# Interface Replacements in a Minibinder Against a Paenibacillus HEAT Repeat Protein

The target was a HEAT repeat domain-containing protein from Paenibacillus, or possibly one domain of it: MYKELDTLLTDFQDADNYWYDVGCLTAEKLIKMFKQEDWNKFSDDLLTKSLGWQKRLAYCLGDGSNLVELKILLTLASVEDADLFEVCIDSLRSFTSEENKRIIRENRFIIDKVKEVIPKTGVVSRGIFHDFLDNIDEDFLN

The starting design was a 65-residue minibinder: NKEIEILAYKIYLYYKYVYKKYKKKNGNSEEVKELYKKQRRIIQKAMHYARQGNKEEVLKIYLAA

A model of the two together, with the target as the first chain:
């Protein structure tokens, strides 16, 4: 499963309608079939991949029952790219269990960065970032 | 530029309202999770086209809502 997903994320030429409508659904099906060894390999290679690969992956993660997906998203959120960061935060909103919220709250770098970028972003992005903070009971104004 | 941003914002508000209403009625069901995922895809698509300045694609999404 890892090789099939890596190929899909690598070879995808168009991030427009096809990825959002079809490509992401295919990736989600592959991710559901991952075993622990698939996740281990995926995690080891994560930061060696292109920004396009990372963004396509981050968009498809968000099954709140999977701790490995949470850890991958937190890792990708540390990459210095504004679009990747937003996709990661959008996907992190799906992790609503109390255990997941606690893990997210412990990552102060990401939370501080969300608060920093809110005044610099458009209205839709700002809404997504505020929803993220609300989900983890974090006050934007502190 | 502002017109495109306003359309994207209306799309976001519409789906946020629909999701909140549905979640309040149905709780944490699998149907609510699937609705969230579908709406997230639509919102992200609208944002993608808005960043590109592609008013036509944003308008298509808005009118389909």
């Amino acid at each position: 499963m890892y090789k099939e997903l890596d190929t899909l994320l690598t070879d995808f030429q168009d991030a427009d309608n096809y990825w959002y409508d079809v490509g992401c659904l295919t990736a989600e099906k592959l991710i559901k079939m991952f075993k622990q060894e698939d996740w281990n390999k995926f995690s080891d290679d994560l930061l060696t991949k292109s920004l396009g690969w990372q963004k396509r992956l981050a968009y498809c993660l968000g099954d709140g029952s999977n701790l490995v997906e949470l850890k991958i998203l937190l890792t990708l959120a540390s990459v210095e790219d504004a679009d990747l960061f937003e996709v990661c935060i959008d996907s992190l909103r799906s992790f609503t269990s109390e255990e997941n919220k606690r893990i997210i709250r412990e990552n102060r770098f990401i939370i501080d960065k969300v608060k920093e970028v809110i005044p610099k972003t458009g209205v839709v992005s700002r809404g997504i970032f505020h929803d993220f903070l609300d989900n983890i009971d974090e006050d934007f104004l502190n | 530029n502002k017109e495109i941003e306003i359309l994207a914002y209306k799309i976001y508000l519409y789906y946020k309202y629909v999701y909140k209403k549905y979640k309040k009625k149905n709780g944490n069901s699998e149907e609510v999770k699937e609705l969230y995922k579908k709406q997230r895809r639509i919102i992200q698509k609208a944002m993608h086209y808005a960043r590109q300045g592609n008013k036509e694609e944003v308008l298509k999404i808005y009118l389909a809502a």

The site was mostly helical. On the target, acidic residues (Asp16, Asp21, Glu28, Glu86 and Asp90) lay among the rings of Tyr20 and Tyr59, while Val123, Val124 and Ile128 offered a nonpolar patch near Asp131. The binder's second helix made most of the contacts, and its first helix met the nonpolar patch. All structures and binding effects described here came from computation rather than experiment. Each candidate was made from the current lead, the best design up to that point, and compared with it.

## The rim at target Asn17 and the centre at target Asp90

The first candidate carried Glu57→Tyr in the binder's third helix, where the glutamate only grazed target Asn17. Computed binding was essentially unchanged, and the starting design remained the current lead. The tyrosine merely brushed target Asp21, suggesting a position too peripheral to matter much.

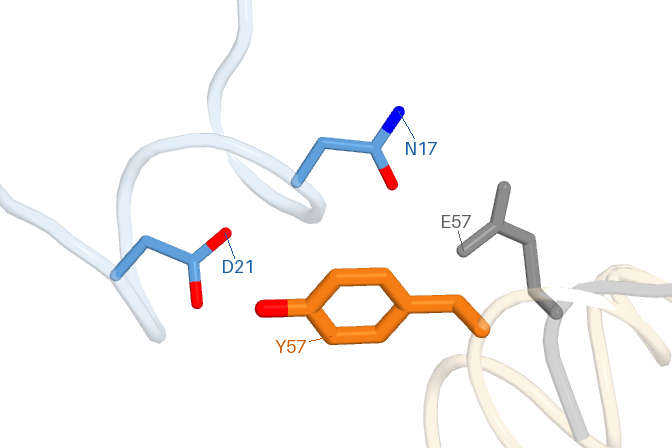
Binder Glu57→Tyr beside target Asn17 and Asp21, with the old side chain in gray, the new one in orange and target residues in blue. The close-ups each come from a single predicted structure, whose polar contacts are dashed; the text goes by what most predictions agree on, which may be fewer bonds.

Tyr49→Asn replaced a second-helix ring that rested against target Asn17 and hydrogen-bonded to its side chain and backbone. The candidate was an equivalent predicted binder and was not kept. Binder Asn49 still bonded to target Asn17, while binder Lys45 settled against that residue and binder Arg51 gained a hydrogen bond to target Ser125. These contacts may have offset the missing ring.

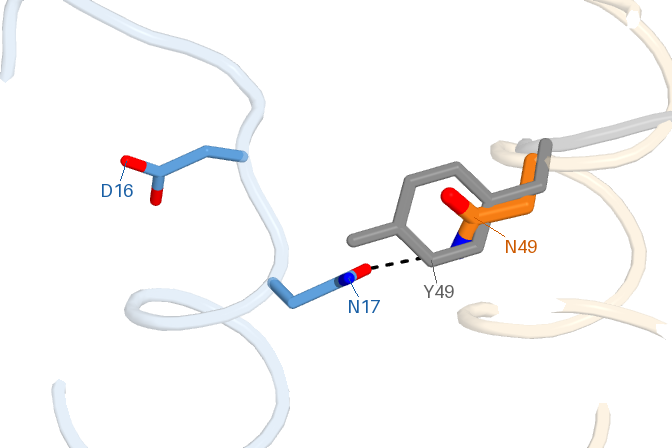
Binder Tyr49→Asn with target Asp16 and Asn17.

Arg40→Glu reversed a charge in the middle of the second helix. The arginine lay against target Tyr59, Asp90 and Ser91, forming a salt bridge with Asp90 and hydrogen bonds to Ser91 and the Tyr59 backbone. The replacement was predicted to diminish binding and was dropped. No reliable bound arrangement emerged, but a carboxylate here would probably be repelled by target Asp90 and could not donate the arginine's hydrogen bonds.

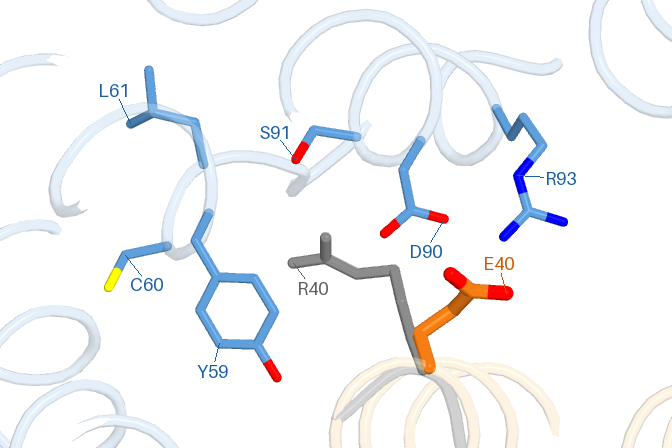
Binder Arg40→Glu, laid onto the earlier design's pose, near target Tyr59, Asp90, Ser91 and Arg93.

## The surface around target Tyr20, Glu28 and Tyr59

Ala8→Leu + His48→Met + Tyr49→Phe altered both contact helices. Binder Ala8 scarcely reached target Val124, binder His48 lay against target Asp16 and Tyr20 with a hydrogen bond to the former, and binder Tyr49 bonded to target Asn17. There was no clear predicted gain or loss, so the current lead stood. The leucine packed against target Val124 and the methionine against target Ala15 and Tyr20, whereas the phenylalanine only skimmed target Asn17. Added nonpolar contact, with a new salt bridge from binder Lys37 to target Asp63, may have balanced the lost hydrogen bonds.

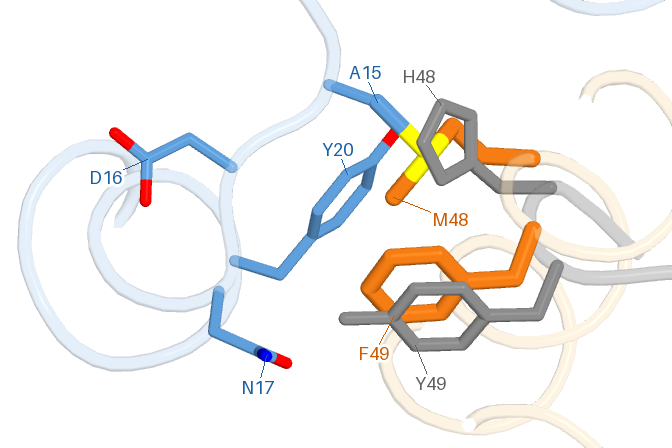
Binder His48→Met + Tyr49→Phe with target Ala15, Asp16, Asn17 and Tyr20.

In Lys16→Asn + Arg41→Leu + Gln52→Tyr, the original lysine formed a salt bridge with target Asp131, the arginine paired with target Glu28 and leaned on target Tyr59, and the glutamine lightly touched target Asp16. This candidate was a poorer predicted binder and was set aside. Its position on the target was uncertain. Removing polar partners of the target's carboxylates was a plausible cause, although no single replacement could be blamed.

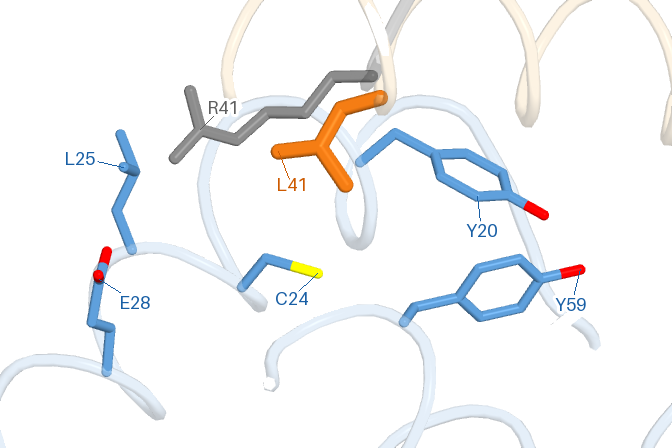
Binder Arg41→Leu among target Tyr20, Cys24, Leu25, Glu28 and Tyr59.

Glu5→Ala + Arg40→Gln + Lys45→Ala came next. The glutamate rested on target Val123 and the arginine paired with target Asp90, while the lysine lay across target Tyr20, bridged to target Asp21 and hydrogen-bonded to target Asn17. Computed binding went down, and the set was discarded. The complex could not be modelled with confidence. Losing salt bridges to an acidic surface probably contributed, but the individual effects were not separated.

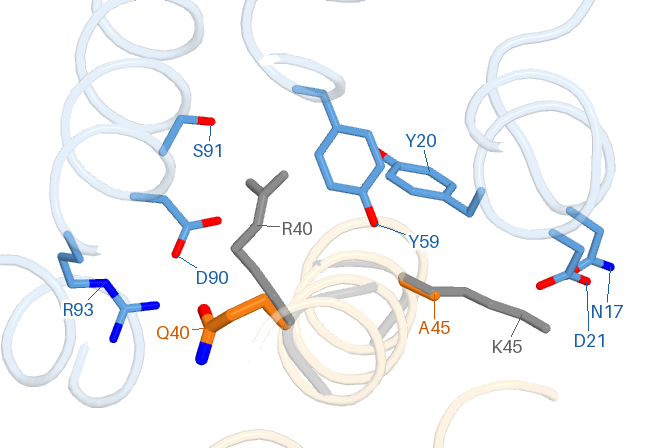
Binder Arg40→Gln + Lys45→Ala, superimposed on the earlier design's pose, with target Asn17, Tyr20, Asp21, Tyr59 and Asp90.

His48→Phe exchanged the imidazole that met target Asp16 and Tyr20 for a nonpolar ring. By the model, the candidate was about as likely to bind as the current lead, which was retained. The phenylalanine covered target Asp16, Asn17 and Tyr20 without a hydrogen bond, and binder Lys45 lost its packing against target Tyr20. As with the earlier methionine, surface contact seemed able to stand in for the histidine's polar bond.

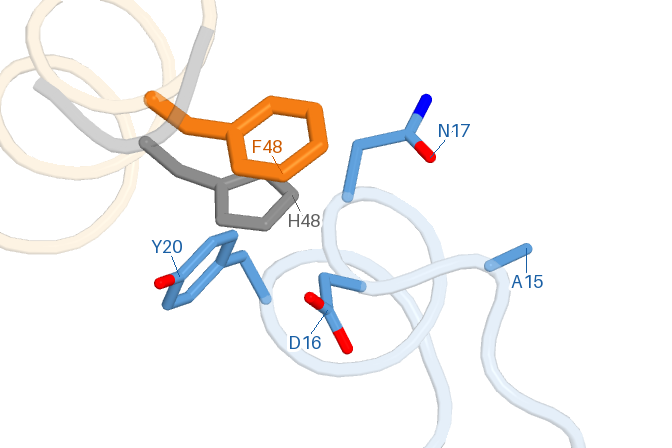
Binder His48→Phe with target Ala15, Asp16, Asn17 and Tyr20.

Arg41→Gln put a shorter, neutral side chain in place of the arginine that paired with target Glu28 and rested on target Tyr59. The result was a large predicted gain, and this candidate became the current lead. Binder Gln41 hydrogen-bonded to target Glu28 and to the backbone of target Tyr59. It also stayed packed against that tyrosine and bonded to it through its own backbone.

Nearby, binder Lys37 took over the salt bridge to target Glu28 and bonded to the backbone of target Cys60, and binder Tyr36 gained a hydrogen bond to target Arg93. Binder Arg40 shifted its backbone partner from target Tyr59 to Leu61, binder Gln44 moved its hydrogen bond from target Asp90 to Glu86, and binder Met47 left target Ile128. The compact amide probably let the helix seat more favorably while a neighbor supplied the charge.

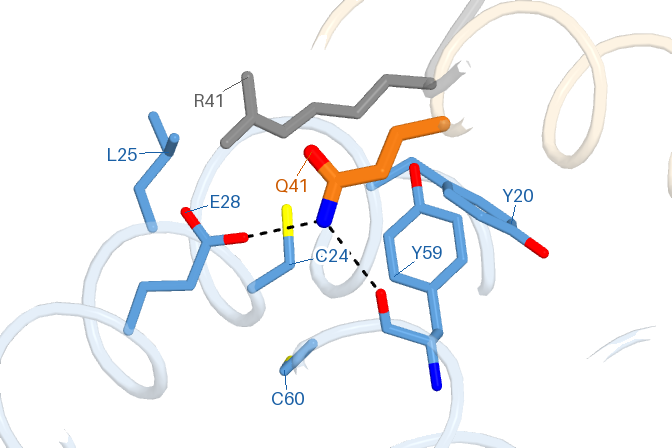
Binder Arg41→Gln with target Tyr20, Cys24, Leu25, Glu28, Tyr59 and Cys60.

## The second helix between target Asp21 and Asp90

Tyr36→Phe + Arg40→Leu + Gln41→Thr was built on the new lead. The tyrosine lay against target Arg93 and Ser94 and bonded to the former. The arginine engaged target Asp90, Ser91, Ser94 and the Leu61 backbone, and the glutamine held target Glu28 and Tyr59. Computed binding fell sharply, and the candidate was rejected. No dependable complex was obtained. Each replacement removed or shortened a hydrogen-bonding side chain, so together they probably dismantled the central polar network.

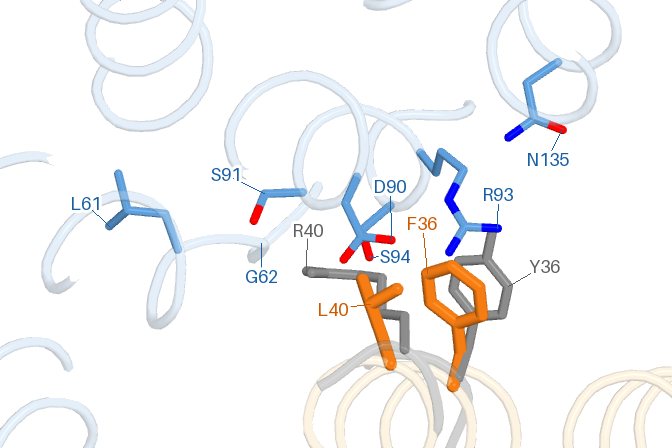
Binder Tyr36→Phe + Arg40→Leu, laid onto the earlier design's pose, with target Leu61, Asp90, Ser91, Arg93 and Ser94.

Lys45→Ile changed only the lysine that lay across target Tyr20 and paired with target Asp21. It was predicted to diminish binding greatly and was not carried forward. The binder's placement was unresolved, but a short, branched hydrocarbon could not form the salt bridge and may have fitted the ring poorly.

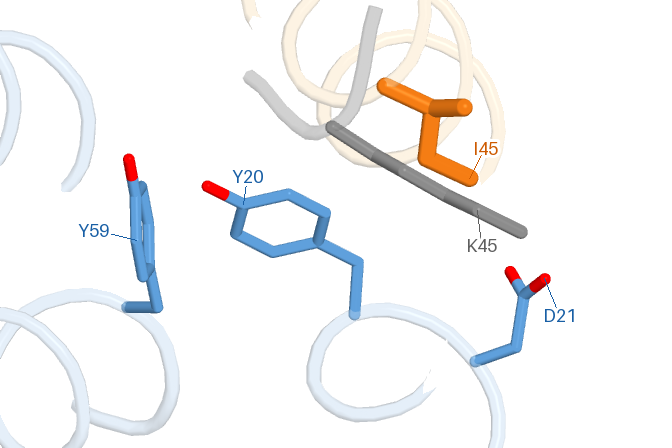
Binder Lys45→Ile with target Tyr20, Asp21 and Tyr59.

Arg40→Leu was then made alone, replacing the side chain that paired with target Asp90 and bonded to target Ser91, Ser94 and the Leu61 backbone. The candidate was a far poorer predicted binder, so the arginine stayed. Although it gave no trustworthy structure, it showed that this replacement sufficed for a large predicted loss. With the glutamate and glutamine candidates, it suggested that the site needed arginine's reach, charge and hydrogen-bond donors.

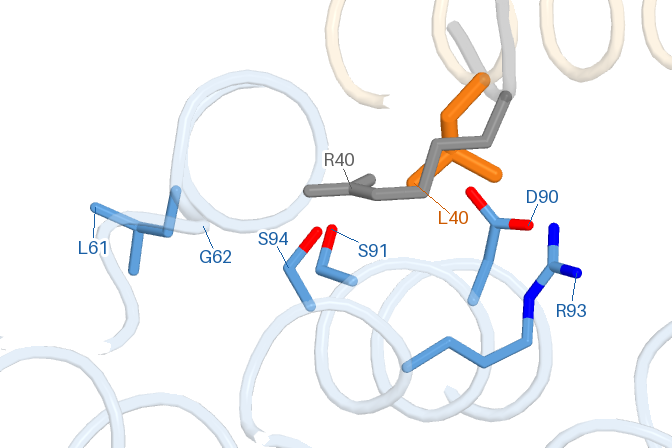
Binder Arg40→Leu, overlaid on the earlier design's pose, with target Leu61, Gly62, Asp90, Ser91 and Ser94.

## The patch at target Val124 and the adjoining centre

Glu5→Met + Tyr12→Thr + His48→Met changed opposite ends of the interface. The glutamate made glancing contact with target Gly122 and Val123, and the histidine met target Asp16 and Tyr20. The tyrosine covered target Val124 and Gly127 and hydrogen-bonded to target Asp131 and the Gly127 backbone. By the model, this candidate was far less likely to bind, and it was dropped. Its contacts could not be assigned reliably. Since His48→Met had been tolerated in another combination, loss of the tyrosine ring was a reasonable but unproven suspect.

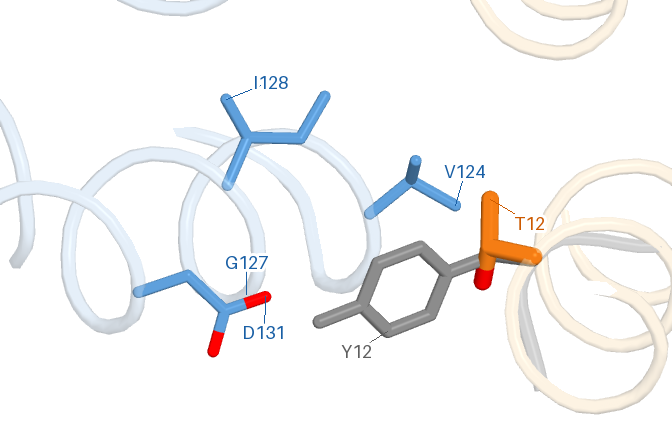
Binder Tyr12→Thr, laid onto the earlier design's pose, with target Val124, Gly127, Ile128 and Asp131.

Tyr12→Pro replaced that same first-helix ring over target Val124 and Gly127. A large predicted loss followed, leaving the current lead in place. No convincing binding mode was found. Proline removes the aromatic surface and also tends to distort helices, so either effect could have been responsible.

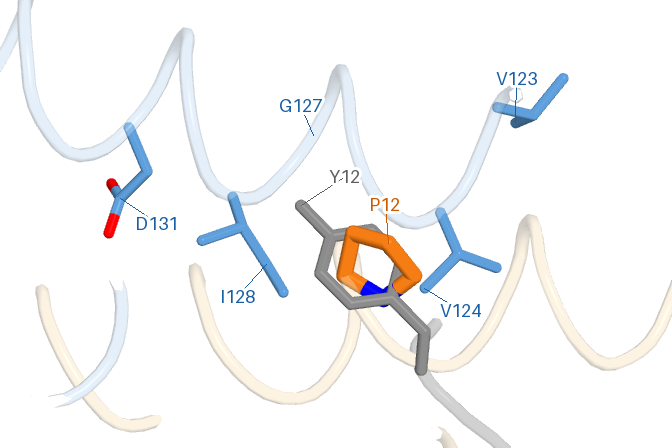
Binder Tyr12→Pro with target Val123, Val124, Gly127, Ile128 and Asp131.

Ala8→Ile + Lys38→Arg + Gln44→Met involved an alanine that hardly reached target Val124, a second-helix lysine with no steady target partner, and a glutamine that lay against target Tyr59 and Asp90 and bonded to target Glu86. The combination was predicted to boost binding and became the current lead. The isoleucine packed against target Val124, the arginine formed a salt bridge with target Glu28, and the methionine nestled among target Tyr59, Glu86, Val87 and Asp90.

Elsewhere, binder Met47 gained contact with target Ser125, binder Tyr9 left target Val124, and binder Tyr12 lost its hydrogen bonds, hinting that its ring mattered more than its hydroxyl. Fuller nonpolar packing and the added charge pair probably outweighed these losses, but no replacement could be credited individually.

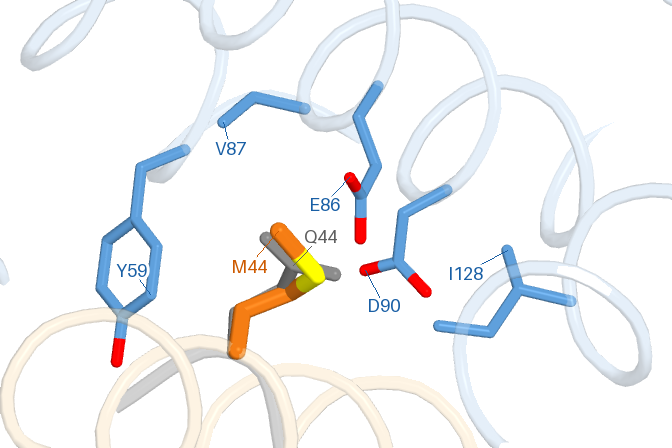
Binder Gln44→Met with target Tyr59, Glu86, Val87, Asp90 and Ile128.

## The contact with target Tyr20 and Asp21

Lys45→Phe placed an aromatic ring where the lysine still lay along target Tyr20 and paired with target Asp21. Computed binding dropped steeply, and the lysine was kept. The bound geometry was uncertain. As with isoleucine, a nonpolar side chain apparently could not make up for the lost charge.

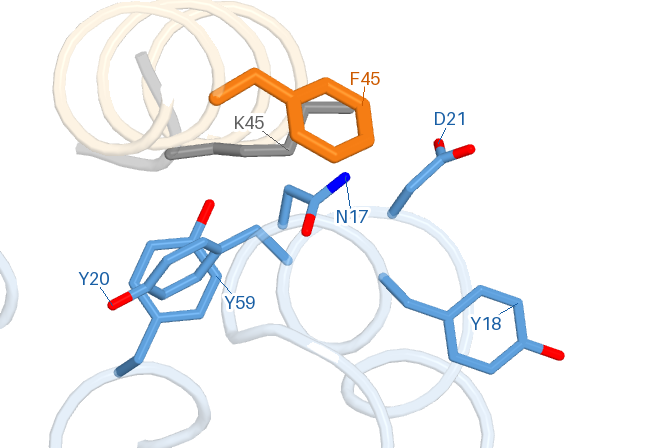
Binder Lys45→Phe with target Asn17, Tyr18, Tyr20, Asp21 and Tyr59.

Lys45→Arg offered a different basic group to the lysine's partners, target Tyr20 and Asp21. Predicted binding held roughly level, and the current lead was unchanged. The arginine reproduced both the packing and the salt bridge. Binder Tyr9 regained target Val124, while binder His48 lost its packing against target Asp16 and binder Arg51 its hydrogen bond to target Ser125. A long, positively charged side chain appeared to be the requirement here.

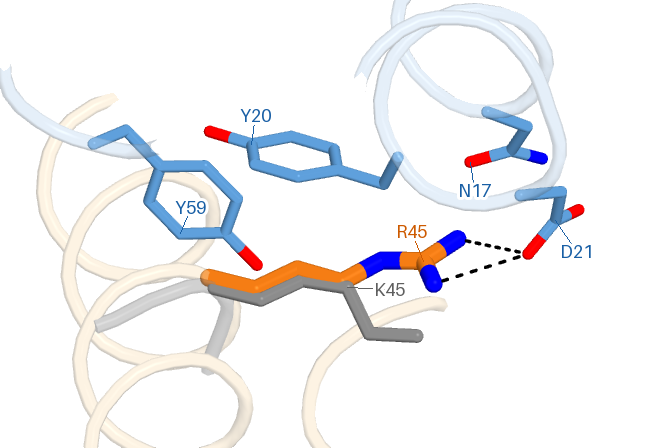
Binder Lys45→Arg with target Asn17, Tyr20, Asp21 and Tyr59.

## The interface as a whole

The best design carried Ala8→Ile + Lys38→Arg + Arg41→Gln + Gln44→Met. It was a far better predicted binder than the starting design, and its interface was modelled with confidence.

Its sequence was: NKEIEILIYKIYLYYKYVYKKYKKKNGNSEEVKELYKRQRQIIMKAMHYARQGNKEEVLKIYLAA

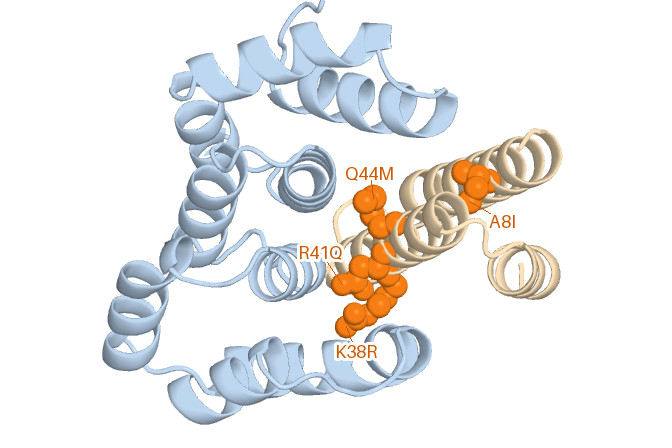
The whole final complex, with the target in pale blue, the binder in pale orange and side chains that differ from the start as orange spheres.

The predictions favored a binder anchored by its second helix. That meant arginine at binder position 40 for target Asp90 and the nearby serines, glutamine at 41 for target Glu28 and Tyr59, and lysine or arginine at 45 for target Tyr20 and Asp21. Binder Tyr36 and Lys37 supported this network, and binder Tyr12 covered target Val124. Isoleucine at binder position 8, arginine at 38 and methionine at 44 were favored as a group, while positions 48, 49 and 57 tolerated some change without predicted benefit. The predictions argued against acidic or nonpolar side chains at binder position 40, nonpolar ones at 45 and proline at 12, and, less certainly, against leucine or threonine at 41 and threonine at 12.